The target was a DinB-like domain-containing protein from Cytophagales, possibly a single domain of it, with the sequence: MSSKPQLLKRWNNLKALHHTYKEMLQDESKEFLFFQPNEDKWSAAQVINHLTKVDKNTYDFITQFDFNRKKEKMGLRNKLNSLMLNYFLKSSLKAKVPVESIYPEEKPDIESMISFYDDFTSKFEKFIEQFPEDKLDFFIFKHPLAGKLNILQTVEFLTNHSRHHSIQINKLKRKFNQLQNGRST

The starting design was a 71-residue minibinder: SEEEAAAVEAQYLYDRLMQLLAESEDPDPLGHIDVNDPDSEMGRIMKRLMYLYFRYLYDPKNGPLYKFLNN

The two are predicted to dock like this:
């Protein structure tokens, strides 16, 4: 049974990641943020830009959703879709998750992304805090791969998607530091 | 039908898995499920759920996840 405390806990996990990415944008050098190991790989700035676009697209969908026009309770198929998506996002098996259809700008603007997180986190928190308890188990977001999700599953998806990409950024940082060490020696 | 039987089994396994995940001492138990470990109850359940889901319960015509995982 979905509950408002469960939703708030999942939101707090996502909110923490928003703060982490904002701090990274503020504190890391532009040399690192725009570092690409080769032209086929996203830089950290591009990864974060992708995350901001996924977050915004998802937020726009769920805030425009009209439960008076469509009220569909979650069934077993929707629960299994969400389970499979989150398992593949969390596990090392088949790590190439097919949710990468939203591509970043080539040279994203750092200040715009910081501004996005300042504004977006506040707006999303208000939406979550005001979200009606009797709608928690109902369809609110259609994921292109997992299908229909409720609000808890949507927040969990965003969290796991964001955390998946943090692993990618950590790999970029290690490669960048290796190149820095090679230049120092 | 085979789909109805698969749905009944999948519902039971889903509920069991949710119970095991809630009881787990692992801070991120879902991500650490090893579907290839026959001694892991969560591994066996997840492996069986994946089979039932992709074989009987997932609509390949309307679900790009199936195409991605099989291509």
């Amino acid at each position: 049974m979905s509950s408002k405390p469960q939703l708030l806990k999942r939101w707090n996990n996502l909110k923490a990641l928003h703060h982490t990415y904002k701090e990274m944008l503020q504190d890391e050098s532009k040399e690192f943020l725009f570092f690409q190991p080769n032209e086929d790989k996203w830089s950290a700035a591009q990864v974060i830009n992708h995350l901001t676009k996924v977050d915004k697209n998802t937020y726009d969908f769920i805030t425009q959703f009209d439960f008076n026009r469509k009220k569909e309770k979650m069934g077993l198929r929707n629960k299994l879709n969400s389970l499979m998506l989150n398992y593949f996002l969390k596990s090392s098996l088949k790590a190439k998750v097919p949710v990468e259809s939203i591509y970043p700008e080539e040279k994203p603007d750092i200040e715009s992304m910081i501004s996005f997180y300042d504004d977006f986190t506040s707006k999303f928190e208000k939406f979550i805090e005001q979200f009606p308890e009797d709608k928690l188990d109902f369809f609110i977001f259609k994921h292109p791969l997992a299908g229909k999700l409720n609000i808890l599953q949507t927040v969990e998806f965003l969290t796991n998607h964001s955390r998946h990409h943090s692993i990618q950024i950590n790999k970029l940082k290690r490669k960048f530091n290796q190149l820095q060490n090679g230049r120092s020696t | 039908s085979e789909e109805e039987a698969a749905a009944v089994e999948a519902q039971y396994l889903y509920d069991r898995l949710m119970q095991l995940l809630a009881e787990s001492e692992d801070p991120d138990p879902l991500g650490h499920i090893d579907v290839n470990d026959p001694d892991s109850e969560m591994g066996r359940i997840m492996k069986r759920l994946m089979y039932l889901y992709f074989r009987y319960l997932y609509d390949p015509k309307n679900g790009p996840l199936y195409k991605f995982l099989n291509n």

The starting site centered on a helical stretch of the target, where hydrophobic Leu76, Leu80, Leu83, Met84, Tyr87 and Phe88 lay among basic Arg77, Lys79 and Lys90. The binder's first two helices and the loop between them covered this surface, while its third helix reached target Lys96, Val97 and Pro98. All structures and effects on binding described here came from computational prediction, and none was measured.

The first step, D28I with L65N, was predicted to be neutral. In the binder's loop, Ile28 gave up the salt bridge that Asp28 had made with target Lys90. In the third helix, Asn65 lost a marginal contact with target Met84 and Leu145, while its neighbors Pro64 and Tyr66 settled against target Leu85 and Phe88. Either the salt bridge mattered little or the new packing offset it. The starting design was retained.

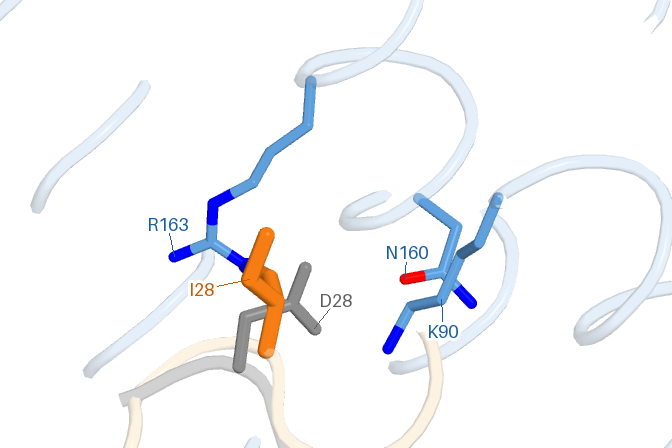
D28I is shown near target Lys90, Asn160 and Arg163, with the old side chain gray, the new one orange and the target's residues blue. Here and below, any dashes link polar atoms that lie close in one sampled model; a bond that most other predictions lack is treated as absent in the text.

V35M with Y53D was computed to be strongly unfavorable, and the variant could not be placed reliably on the target. Binder Val35, in the loop, had rested on target Tyr87. Tyr53, in the second helix, had covered target Leu80 and Met84 and hydrogen-bonded to Asn81. A short, charged aspartate would suit that largely nonpolar patch poorly, although the methionine may have shared the blame.

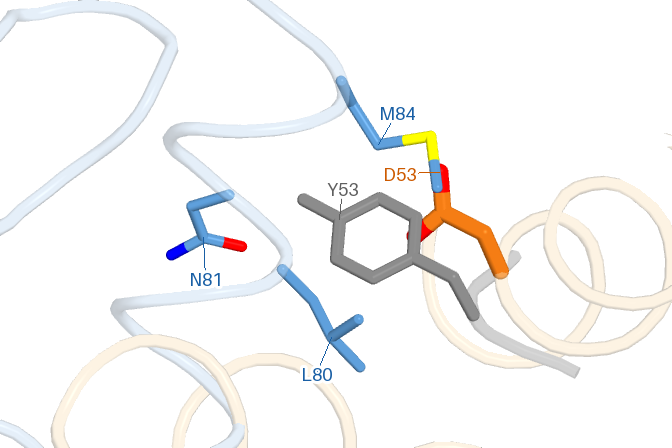
Y53D is laid onto the earlier pose beside target Leu80, Asn81 and Met84.

The next step combined two loop mutations, G31F and V35Y, and was superior by the score. Where Gly31 had only grazed the target, Phe31 packed against its Lys90, Arg163 and Ile167 and made a backbone hydrogen bond to Lys90. Binder Tyr35 kept the contact with target Tyr87 and added Lys90. Aromatic rings can lie along the aliphatic stems of lysine and arginine, which may have helped both residues. The pose also shifted, bringing binder Ala22, Ser24 and Pro27 to target Gln6, Lys9 and Asn13 and breaking the Asp28 salt bridge. This became the best design so far.

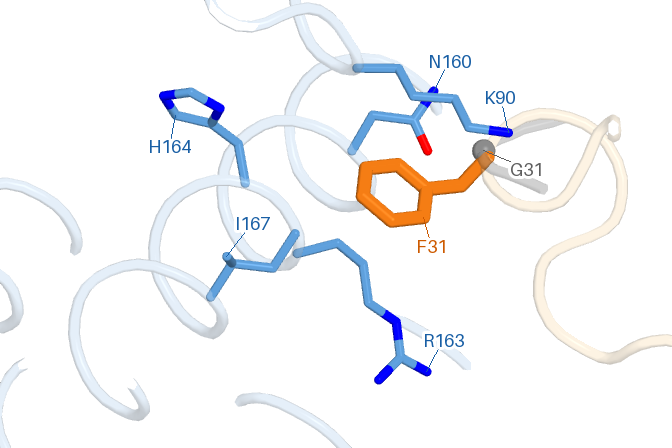
G31F is shown with target Lys90, Asn160, Arg163, His164 and Ile167.

Together, E3R, D34E, L49M and F68L were predicted to be deleterious. Glu3, in the binder's first helix, had formed a salt bridge with target Arg77, and Arg3 put a like charge there instead. Binder Glu34 lost a faint contact with target Lys90, whereas Met49 and Leu68 gained packing on target Leu83 and Leu145, respectively. The charge reversal was a plausible cause, but it was not tested alone.

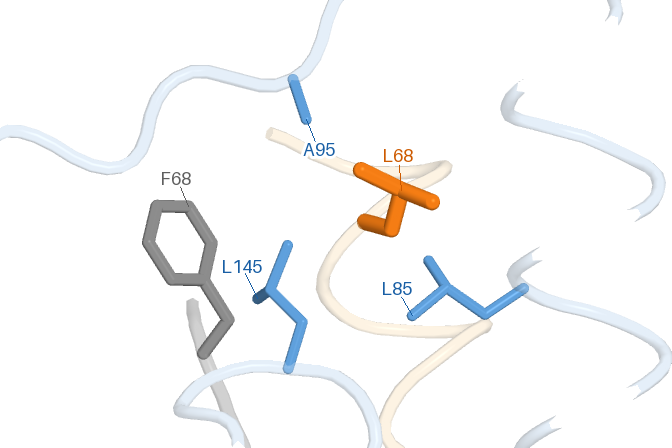
F68L is shown with target Leu85, Ala95 and Leu145.

The single mutation L57R was far inferior by the score and left no dependable binding pose. Leu57, in the binder's second helix, had made a backbone hydrogen bond to target Arg77. An arginine could in principle keep that bond, so the likelier problem was its positive charge beside Arg77 and the nonpolar Leu80 of the target.

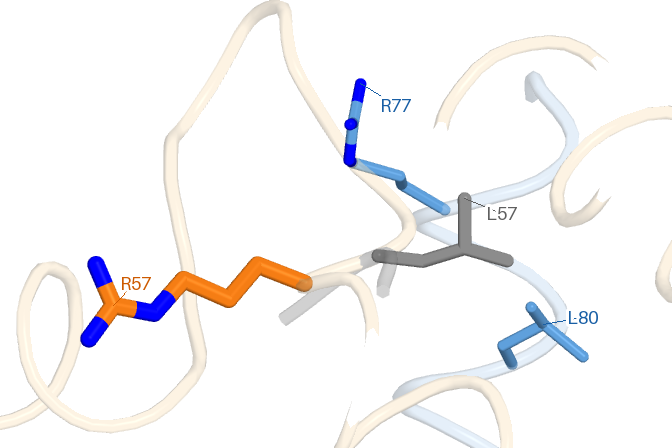
L57R is laid onto the earlier pose beside target Arg77 and Leu80.

A10S with F31L was computed to be unfavorable. Ser10, in the first helix, merely brushed target Leu76 and Leu80, as alanine had. Binder Leu31 still packed on target Lys90 but lost the backbone bond and the reach to Arg163 and Ile167. The pose shifted, and the contacts with target Gln6, Lys9 and Asn13 disappeared. The lost contacts may explain the result, though a more polar, less helix-favoring residue at position 10 could also have contributed.

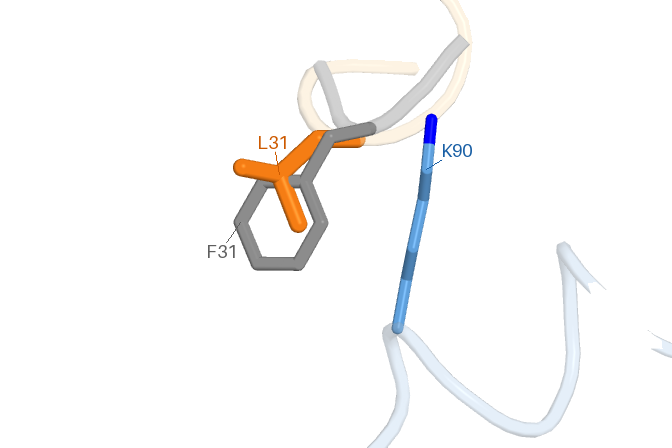
F31L is shown with target Lys90.

Two mutations in the second helix, L49R and Y53L, were inferior by the score. Binder Arg49 made no stable contact where leucine had skimmed target Leu80 and Leu83. Binder Leu53 hardly reached target Met84, losing the tyrosine's packing on Leu80 and its hydrogen bond to Asn81, and the binder adopted a different pose. Hydrophobicity alone may therefore have been insufficient at position 53.

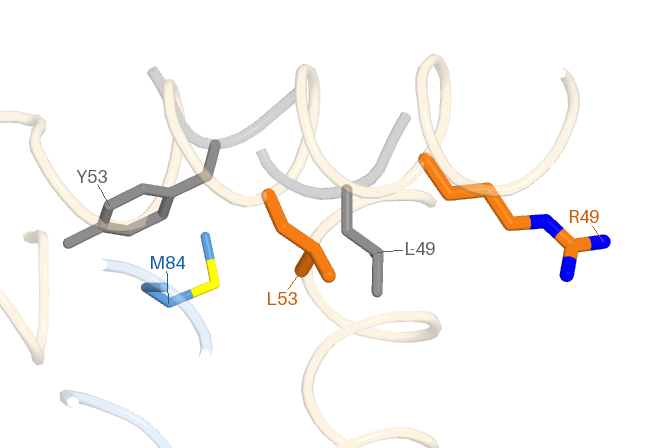
Y53L and L49R are shown with target Met84.

K67Y, made alone, was predicted to be beneficial. Lys67, in the binder's third helix, had held no lasting contact, whereas tyrosine packed against target Ala95, Pro98 and Leu145. The ring presumably gained by covering this nonpolar loop surface, even though binder Asp28 now approached the like charge of target Glu156. The mutation was carried forward.

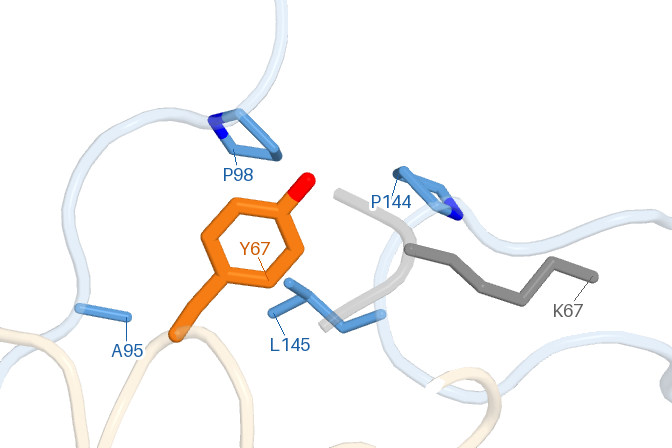
K67Y is shown with target Ala95, Pro98, Pro144 and Leu145.

The pair A10K and F31I proved strongly unfavorable in the computation, which yielded no credible pose. Binder Ala10 had lain at the edge of target Leu76 and Leu80, and Phe31 had packed on target Lys90 and Arg163. A long, charged lysine may have fitted badly by the leucines, or the β-branched isoleucine may have disturbed the loop. The two effects could not be separated.

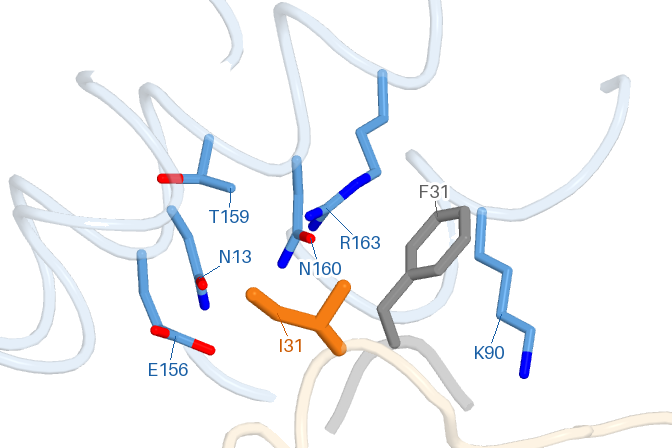
F31I is laid onto the earlier pose among target Asn13, Lys90, Glu156, Thr159, Asn160 and Arg163.

A step comprising Q11E, A22F, L57W and L65A was computed to be favorable. In the first helix, Glu11 kept its packing on target Leu76 and added a salt bridge with Lys79. Binder Phe22 spread over target Pro5, Gln6 and Lys9, which alanine had scarcely reached, and made a backbone bond to Lys9. Binder Trp57 lay across target Leu76, Arg77 and Leu80, while Ala65 packed on target Phe88 as leucine had. Charge pairing and broader aromatic coverage were both reasonable sources of the gain, and all four mutations entered the best design so far.

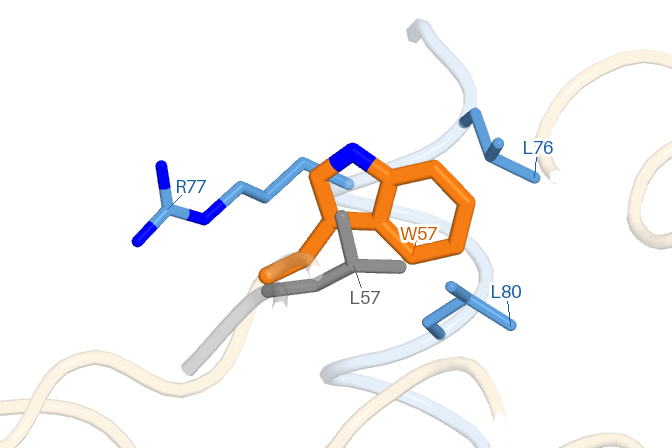
L57W is shown with target Leu76, Arg77 and Leu80.

L30S, I33F, Y35E and P64L were jointly predicted to be deleterious. In the binder's loop, Ser30 traded packing on target Asn86 and Glu156 for a backbone bond to Lys90, and Phe33 lost its own bond to that lysine. Binder Glu35 hydrogen-bonded to target Tyr87 but no longer covered Lys90. In the third helix, Leu64 kept the proline's contacts and added target Leu145, yet binder Ala65 and Phe68 slipped off target Phe88 and Lys94. The losses apparently outweighed the additions.

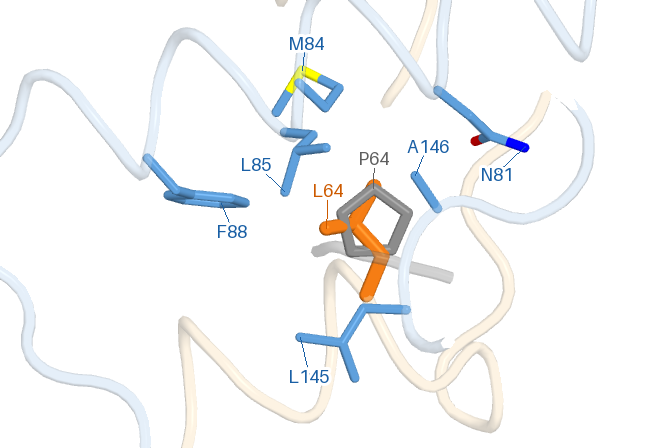
P64L is shown with target Asn81, Met84, Leu85, Phe88, Leu145 and Ala146.

A7E made no appreciable difference to the score. The longer side chain, in the binder's first helix, packed on target Leu76 but found no charged partner. This peripheral contact seemed to be worth little, and the mutation was not kept.

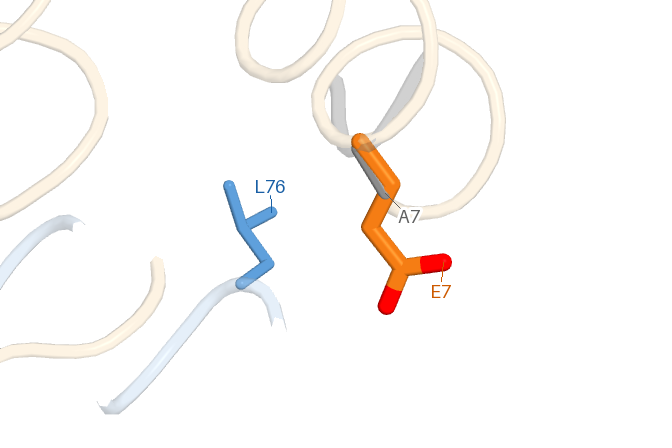
A7E is shown with target Leu76.

The combination of Y14T, F22E, L30V and Y35H was far inferior by the score. Binder Thr14 retained target Lys79 but lost Leu83. Binder Glu22 gained a salt bridge with target Arg10 at the expense of packing on Pro5 and Lys9. Binder Val30 moved toward target Leu83 and Tyr87, while His35 hydrogen-bonded to Tyr87 and released Lys90. The new polar bonds apparently did not make up for replacing large aromatic side chains with smaller, more polar ones.

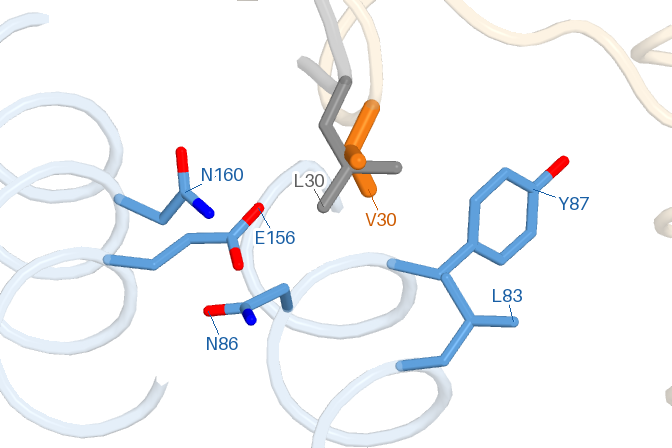
L30V is shown with target Leu83, Asn86, Tyr87, Glu156 and Asn160.

A7E returned alongside F22A, W57V and P64I, and the set was computed to be unfavorable. Binder Glu7 again met target Leu76, but Ala22 only grazed target Gln6, and Val57 held Arg77 while losing Leu76 and Leu80. Binder Ile64 exchanged target Met84 for Phe88 and Leu145. Since A7E had been neutral alone, the cost probably lay in the two lost rings or the lost proline.

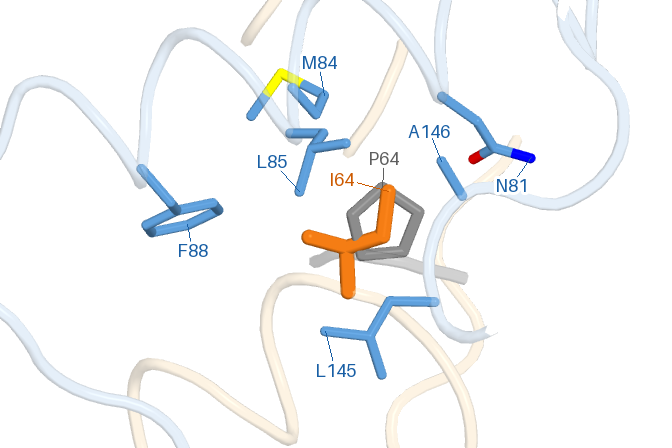
P64I is shown with target Asn81, Met84, Leu85, Phe88, Leu145 and Ala146.

M18Q with M50I was superior by the score, and both were carried forward. Gln18, in the first helix, remained marginal to the interface, and Ile50, in the second, packed on target Met84 and Tyr87 just as methionine had. Elsewhere, binder Phe31 and Phe54 gained target Asn160 and Met84, respectively, while binder Met46 left Tyr87. The mutated residues' own contacts did not explain the improvement.

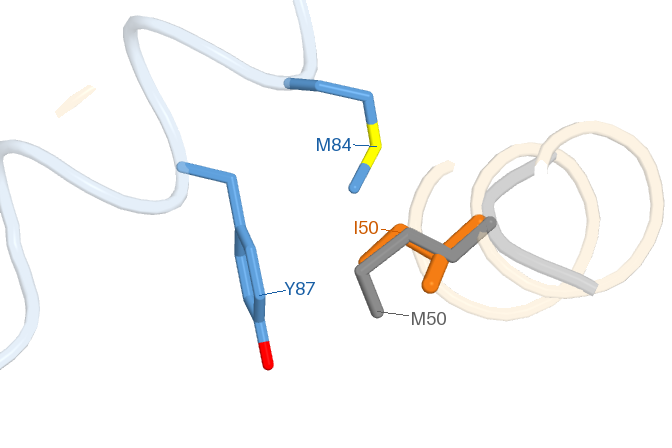
M50I is shown with target Met84 and Tyr87.

For L21M with L49A, the predicted effect was neutral. Met21, in the first helix, reached target Glu156, and binder Ala49 stayed at the fringe of target Leu83, as leucine had. Small gains and losses elsewhere seemed to cancel, and neither mutation was adopted.

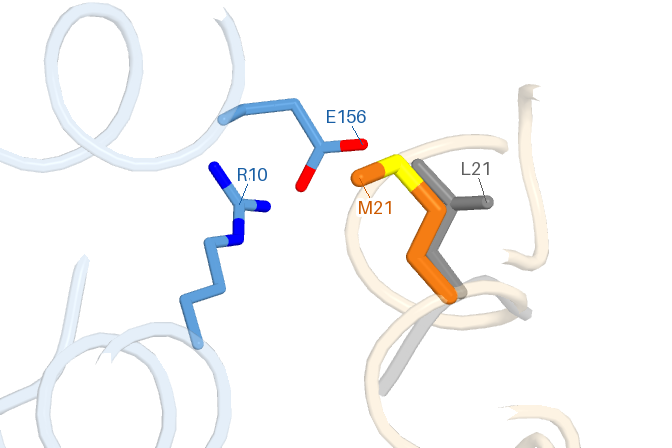
L21M is shown with target Arg10 and Glu156.

E23L with P64Q was predicted to be deleterious. Binder position 23 only skimmed target Lys9 with either side chain. Binder Pro64, however, had nestled against target Asn81, Met84, Leu85 and Ala146, and glutamine held none of them. The pose shifted, and binder Ala65 and Phe68 left target Phe88. Every variant lacking this proline had fared worse, suggesting that its compact, rigid ring helped seat the third helix, although it was never replaced alone.

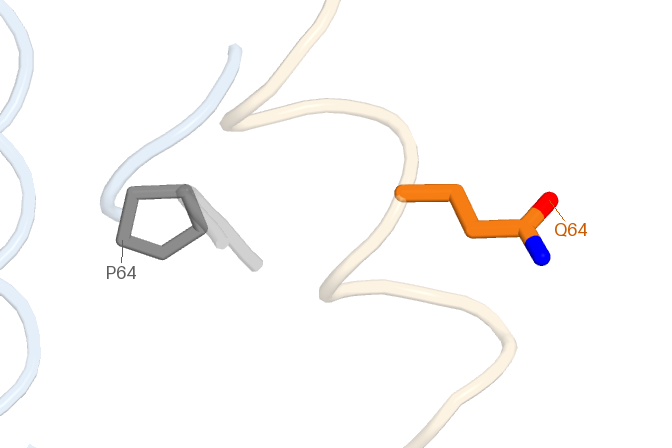
P64Q is shown, with no target residue near enough to be drawn.

F31E, by itself, was computed to be neutral. The glutamate gave up the ring's packing on target Asn160, Arg163, His164 and Ile167 and barely met Lys90. The binder's loop found other partners, as Asp28 paired with target Lys90 and Pro27 made a backbone bond to Arg163. This basic surface could apparently accept an acidic loop in place of aromatic packing, so the earlier losses with Leu31 and Ile31 could not be ascribed simply to removing the ring. Phe31 was retained.

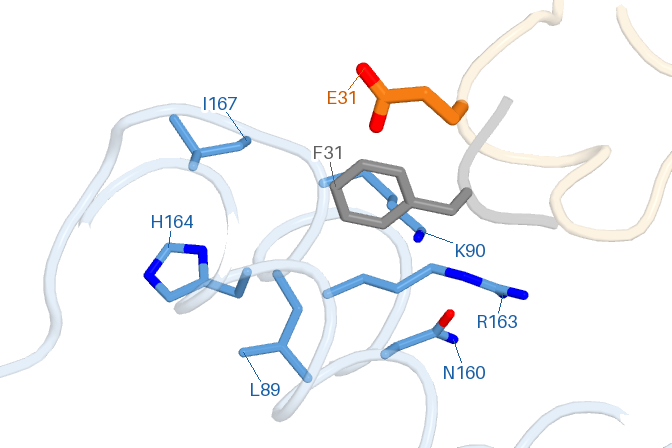
F31E is shown with target Leu89, Lys90, Asn160, Arg163, His164 and Ile167.

The best design overall carried Q11E, M18Q, A22F, G31F, V35Y, M50I, L57W, L65A and K67Y. It was far superior to the start by the score, and its interface was predicted with confidence. Its sequence was: SEEEAAAVEAEYLYDRLQQLLFESEDPDPLFHIDYNDPDSEMGRIMKRLIYLYFRYWYDPKNGPAYYFLNN

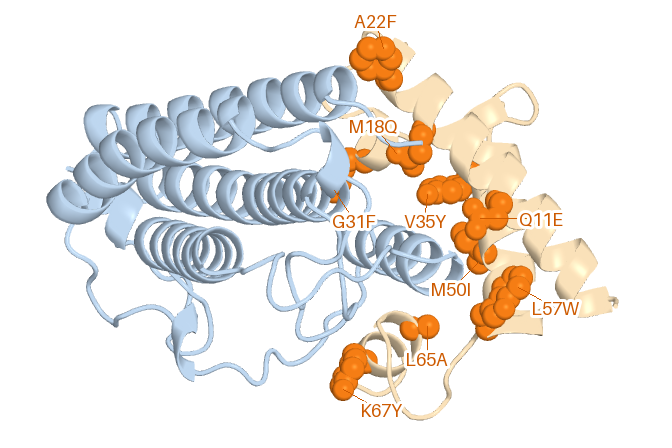
The final complex is shown with the target pale blue, the binder pale orange and the side chains that differ from the start as orange spheres.

For this target, the predictions favored broad nonpolar and aromatic coverage of the surface from Leu76 to Phe88, supplied by binder Tyr14, Ile50, Tyr53 and Trp57, with a compact Pro64 against target Met84 and Leu85. They favored further rings around that core: binder Phe22 on target Pro5, Gln6 and Lys9, Tyr35 on target Tyr87 and Lys90, and Tyr67 by target Leu145. Of these, only Tyr67 was shown to help on its own. Binder position 31, facing target Lys90 and Arg163, accepted phenylalanine or glutamate, and an acidic residue at position 11 complemented target Lys79.

The predictions disfavored positive charge near target Arg77, most clearly at binder position 57. With less certainty, because the mutations came in groups, they also argued against shrinking the aromatic residues at binder positions 14, 22, 35, 53 and 57, making Ala10 polar or replacing Pro64.